Client: How does a binder grip a surface where greasy side chains lie among charged ones and exposed loop backbone? Burying the first helps, but polar groups stripped of water need new partners. My target is a PTS EIIB type-2 domain-containing protein from Anaerostipes.

The target sequence: MENKTILVLCGAGFATSTVGAKMCEDVCKELGIKGNVQKRPATQGKTAIKQLEPDAILLMAKITLDFGDIPVVNGIPLITGRGKDEVRKNLKEVLSK

The starting nanobody: QVQLVESGGGLVQAGGSLRLSCAVSGRTFSTYNMGWFRQAPGKEREFVAGIAYFGSPTYVADSAKGRFTISRDNAKNSVYLQMDSLKPEDTALYYCAASASRIWSGPSSEDYYDYWGQGTQVTVSS

Consultant: The nanobody meets a loop, strands and a helix, mainly through CDR2 and CDR3. Every structure and binding effect here is computed by a predictive model, not measured. Numbering is sequential along each chain, not by an antibody scheme. Each mutant is built on and compared with the template, the best design so far.

Client: Take Y53L. The binder's Tyr53, in CDR2, only grazes the target's Asn74.

Consultant: Computed binding goes down sharply, and the model cannot place the mutant reliably. So light a contact doesn't explain that; perhaps the ring supports CDR2's shape.

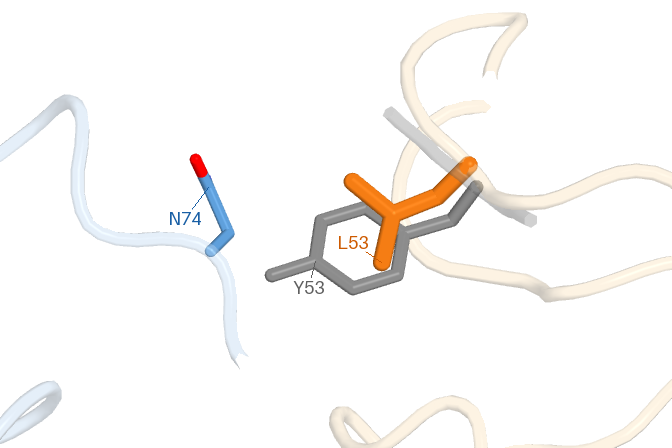
Y53L near the target's Asn74, with the old side chain gray, the new one orange and target residues blue. Each close-up shows one of several predicted models, with close polar atoms joined by dashes; the discussion ignores those that don't recur across predictions.

Client: What about F54G with I103Y? The binder's Phe54 rests on the target's strand residues Leu59 and Asn74, and its Ile103 on the target's helix at Asn90, Glu93 and Val94.

Consultant: This is a much poorer predicted binder, again with no trustworthy placement. Glycine removes a hydrophobic ring and tyrosine may crowd the helix, so either could be responsible.

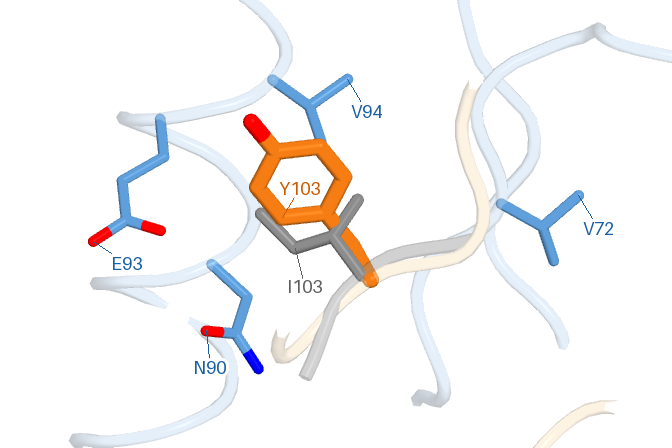
I103Y beside the target's Val72, Asn90, Glu93 and Val94.

Client: And S105V with P107Y? In CDR3, Ser105 touches the target's Pro71, and Pro107 the target's Asp69.

Consultant: The modelled interaction gets weaker, and the binding geometry is uncertain. Losing proline's rigidity or adding bulk might disturb CDR3.

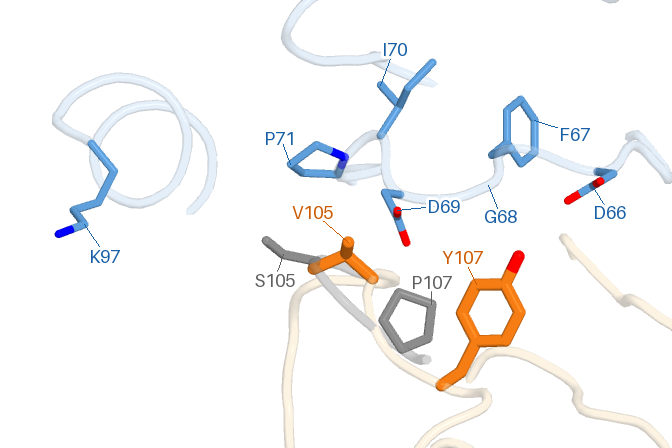
S105V and P107Y along the target's loop from Asp66 to Pro71.

Client: Suppose we pair S56P with S105R. The binder's Ser56 touches the target's Ile63 and hydrogen-bonds to the backbone there and at Leu65. Ser105 lies against the target's Pro71.

Consultant: Computed binding goes up, and this becomes the template. Pro56 nestles against the target's Lys62 and Ile63, while Arg105 keeps the Pro71 contact and forms a salt bridge with the target's Glu93. A stiffer CDR2 or the charge pairing may outweigh the lost hydrogen bonds; this mutant cannot separate them.

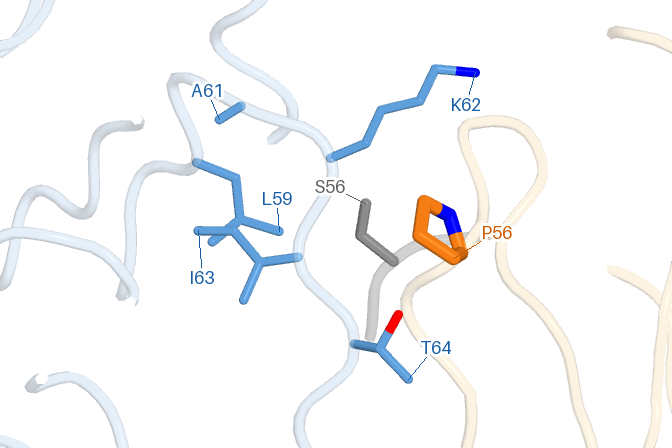
S56P with the target's Leu59 and Ala61 through Thr64.

Client: What happens with N33S and G106A? Neither Asn33 in CDR1 nor Gly106 in CDR3 has a lasting hold on the target.

Consultant: The result is a poorer predicted binder. Ser33 stays out of contact, and Ala106 gains a backbone hydrogen bond to the target's Asp69. The contacts don't account for the decline, which may originate within the nanobody's loops.

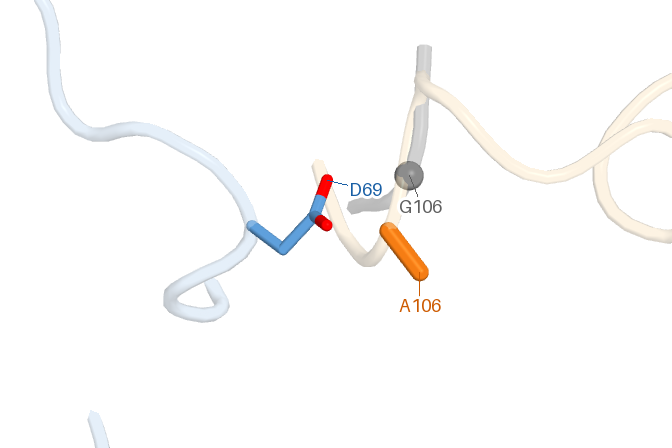
G106A next to the target's Asp69.

Client: Then S109R alone? Ser109, in CDR3, makes no persistent contact either.

Consultant: The modelled interaction gets much stronger, so Arg109 joins the template. It makes no stable contact itself, but the binder's Phe54 and Pro57 now reach the target's Leu59, and its Thr58 backbone bonds to the target's Thr64. The effect looks indirect, perhaps through loop shape or long-range attraction to this acidic site.

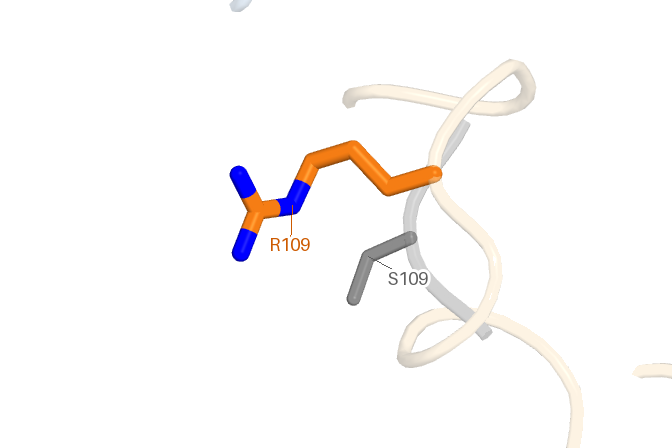
S109R, with no target residue near enough to draw.

Client: How about restoring both serines, with P56S and R105S? Here Pro56 touches the target's Lys62, and Arg105 the target's Pro71.

Consultant: Computed binding goes down a long way. Ser56 regains its hydrogen bond to the target's Ile63 backbone and Ser105 still touches Pro71, but the binder's Phe54 loses the target's Leu59. The proline and arginine evidently still matter as a pair, possibly by positioning their neighbors.

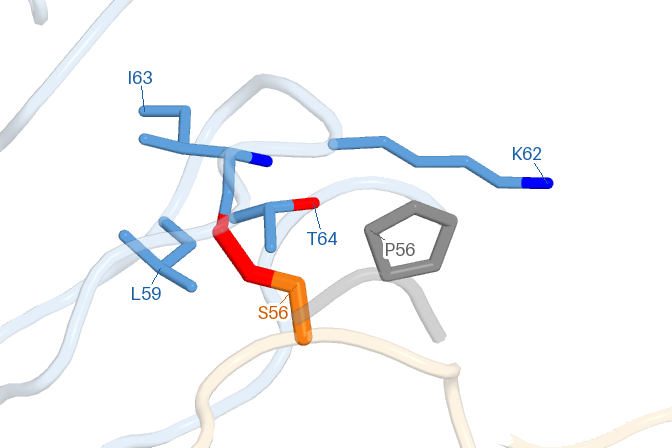
P56S with the target's Leu59, Lys62, Ile63 and Thr64.

Client: Consider Y53T with Y59H. The binder's Tyr53 brushes the target's Asn74, Glu86 and Asn90, and its Tyr59 skims the target's Asp66.

Consultant: That makes a far poorer predicted binder. His59 hydrogen-bonds to the target's Asp66 and touches Gly68, while Thr53 loses touch. Since replacing Tyr53 alone is already costly in the model, I suspect that mutation, though histidine may contribute.

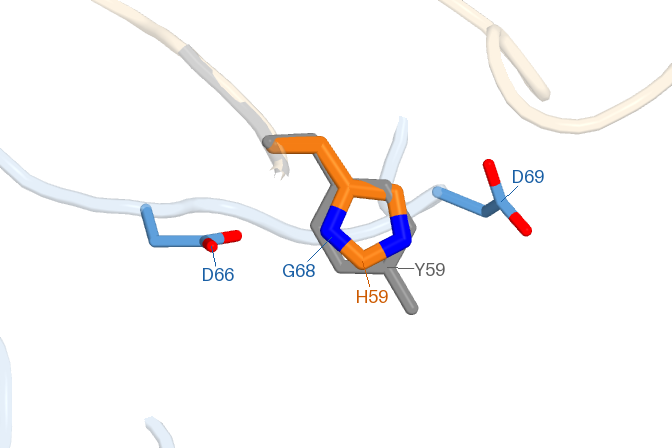
Y59H near the target's Asp66, Gly68 and Asp69, with the old binder overlaid on the new pose.

Client: What of P57A with T58L? In CDR2, Pro57 sits against the target's Leu59 and Phe67, and the Thr58 backbone bonds to the target's Thr64.

Consultant: The modelled interaction gets stronger, and both enter the template. The pose shifts: Ala57 keeps the Phe67 contact, while Leu58 lies along the target's Thr64, Leu65 and Asp66 and pairs its backbone with Leu65 and Phe67. The binder's Tyr53 now hydrogen-bonds to the target's Asn74, and its Phe54 extends to the target's Val72 and Val73. Together the mutations seem to seat CDR2 more snugly.

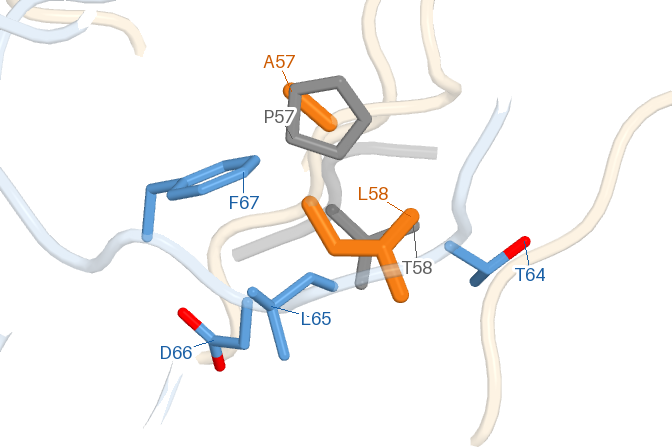
T58L and P57A against the target's Thr64 through Phe67, with the old binder overlaid on the new pose.

Client: And F54V with P56F? Phe54 covers the target's Leu59, Val72, Val73 and Asn74. Pro56 touches the target's Thr64 and makes a backbone bond with Leu65.

Consultant: Computed binding goes down steeply. Val54 hardly reaches the target's Asn74, while Phe56 takes over much of the vacated patch. The binder's Tyr53 and Gly55 lose their hydrogen bonds to the target's Asn74 and Ile63. A ring supplied from another position apparently cannot preserve the arrangement.

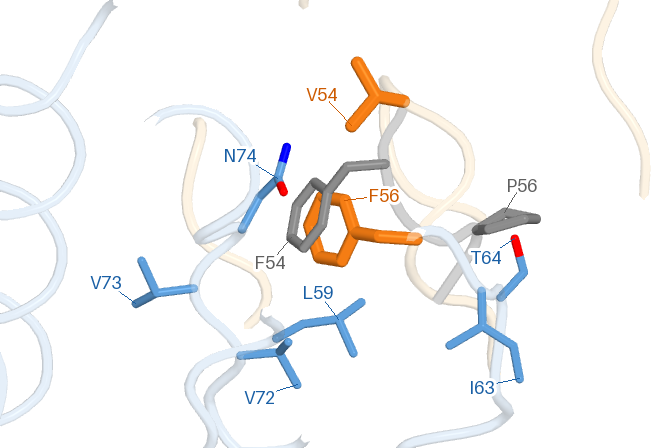
P56F and F54V with the target's Leu59, Ile63, Thr64 and Val72 through Asn74.

Client: What does R105N do? Arg105 touches the target's Pro71, engages Glu93 by a salt bridge and a bond to its backbone, and sits near the like-charged Lys97.

Consultant: Computed binding is essentially unchanged, and the template stays. Asn105 keeps only the Pro71 contact, while the binder's Pro107 and Ser108 pick up the target's Asp69. The salt bridge looks dispensable, perhaps because repulsion from Lys97 offsets it or the new contacts compensate.

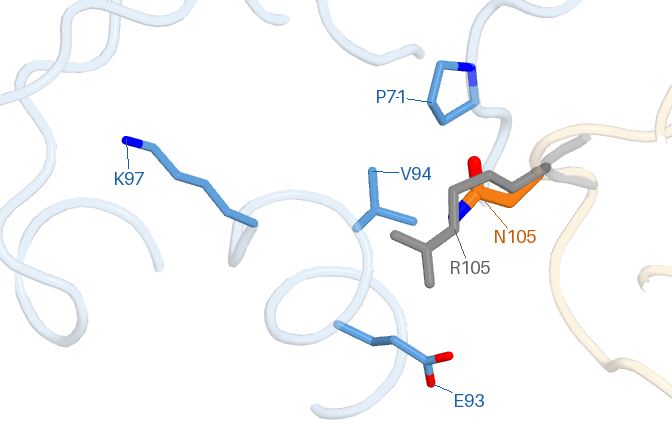
R105N among the target's Pro71, Glu93, Val94 and Lys97.

Client: Take F54S with I103L. Phe54 spans the target's strand patch, and Ile103 meets the target's Asn90, Glu93 and Val94.

Consultant: The modelled interaction gets far weaker. Leu103 keeps those helix contacts, but Ser54 has no lasting partner, and the binder's Tyr53 and Gly55 again lose their hydrogen bonds. The missing ring is the likelier cause, as serine offers little to hydrophobic side chains.

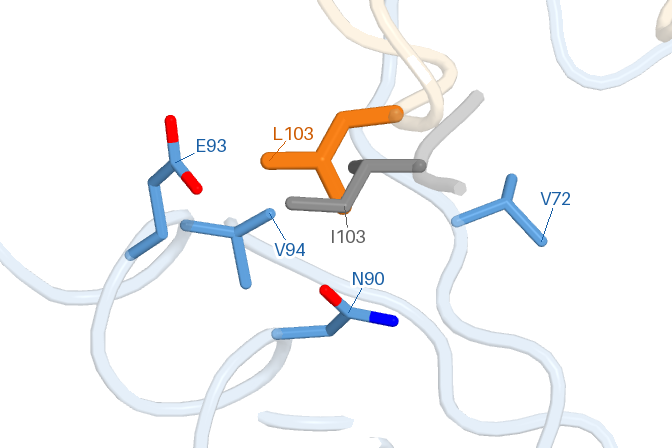
I103L beside the target's Val72, Asn90, Glu93 and Val94.

Client: What about F54Y with W104V? Phe54 occupies that same patch, while Trp104, in CDR3, leans on the target's Val72 and pairs with its backbone.

Consultant: Predicted binding is much poorer. Tyr54 keeps the target's Leu59 and Asn74 but loses Val72 and Val73. Val104 keeps the backbone bond without the side-chain contact. The hydroxyl may be awkward to bury, or valine too small, or both.

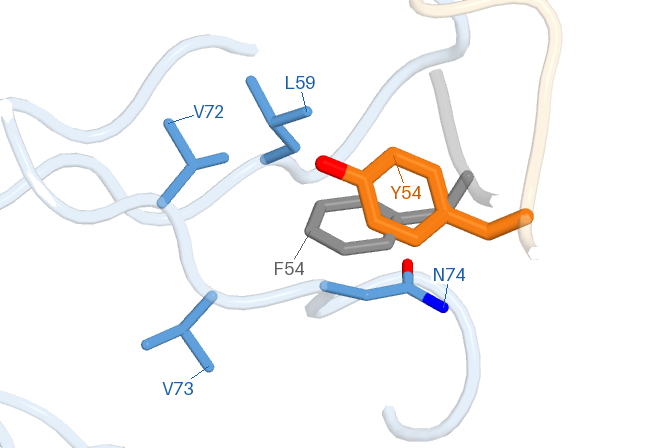
F54Y against the target's Leu59, Val72, Val73 and Asn74.

Client: And L58M with R105K? Leu58 follows the target's loop from Thr64 to Phe67, and Arg105 contacts the target's Pro71 and Glu93.

Consultant: The modelled interaction holds about level, so the template is kept. Met58 reproduces leucine's contacts, backbone bonds included, and Lys105 retains only Pro71. Another long nonpolar side chain seems to serve at 58, and the Glu93 bridge again looks optional.

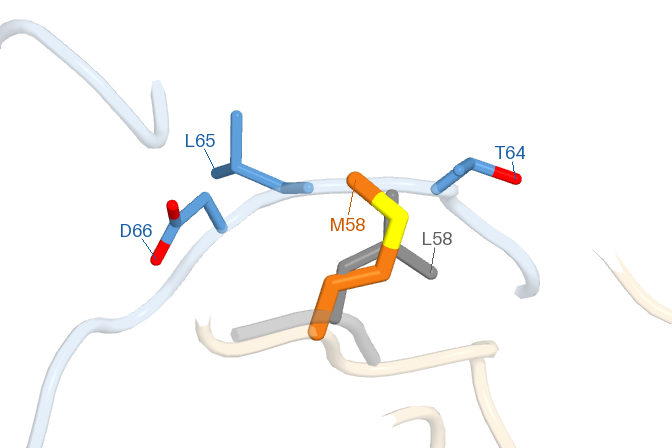
L58M along the target's Thr64, Leu65 and Asp66.

Client: Suppose we combine P56A and W104F. Pro56 meets the target's Thr64 and Leu65 backbone, and Trp104 the target's Val72.

Consultant: Computed binding goes down heavily. Ala56 touches the target's Lys62 and Ile63 instead, and the binder's Tyr53 and Gly55 lose their hydrogen bonds. Phe104, like valine, keeps only the backbone bond to Val72. A looser CDR2 and a smaller ring are both plausible causes.

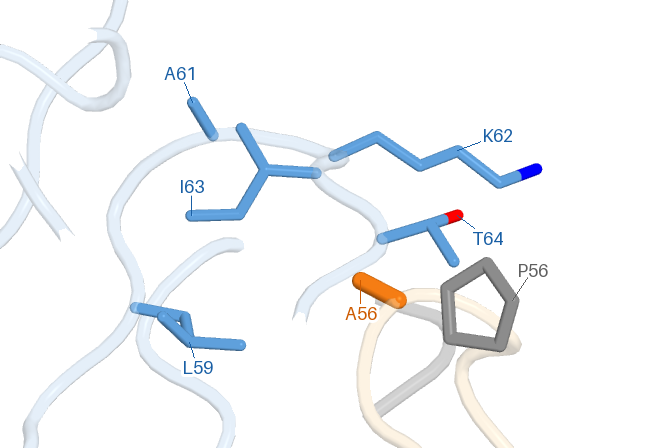
P56A with the target's Leu59 and Ala61 through Thr64.

Client: How does Y53D with A57V fare? Tyr53 hydrogen-bonds to the target's Asn74, and Ala57 touches the target's Phe67.

Consultant: It is a poorer predicted binder. Val57 adds a contact with the target's Val72, but Asp53 is left unpartnered. Losing tyrosine's reach would fit the other replacements at 53, though valine isn't cleared.

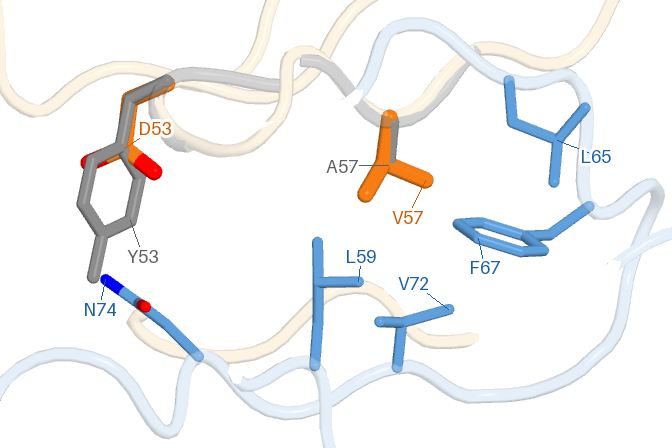
A57V and Y53D with the target's Leu59, Leu65, Phe67, Val72 and Asn74.

Client: Which design comes out best overall?

Consultant: The template carrying S56P, P57A, T58L, S105R and S109R. It is a far better predicted binder than the start, with a confidently modelled interface.

Its sequence: QVQLVESGGGLVQAGGSLRLSCAVSGRTFSTYNMGWFRQAPGKEREFVAGIAYFGPALYVADSAKGRFTISRDNAKNSVYLQMDSLKPEDTALYYCAASASRIWRGPSREDYYDYWGQGTQVTVSS

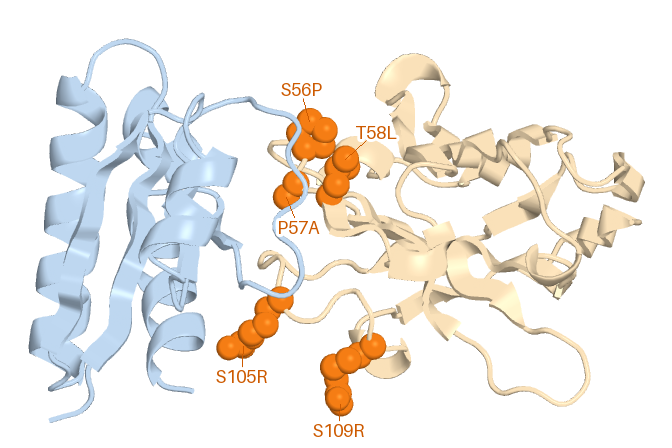
The whole final complex, with the target pale blue, the binder pale orange and side chains that differ from the start as orange spheres.

Client: So what does this target want from a binder?

Consultant: The predictions favor a CDR2 that pairs its backbone with the target's loop at Ile63, Leu65 and Phe67, using proline at 56 and a small residue at 57 alongside leucine or methionine at 58. They favor tyrosine at 53, reaching the target's Asn74, and phenylalanine at 54, over the target's Leu59, Val72 and Val73.

In CDR3 they favor an aliphatic residue at 103 against the target's helix, tryptophan at 104 on the target's Val72, and arginine at 109 despite its lack of direct contact. The binder's Arg102 pairs with the target's Glu86 but is never varied, while 105 accepts arginine, lysine or asparagine.

They argue against shrinking the aromatics at 53, 54 and 104, making 54 polar, or replacing Pro56, though of these only position 53 is changed on its own. An extra hydrogen bond or salt bridge is no guarantee of better computed binding.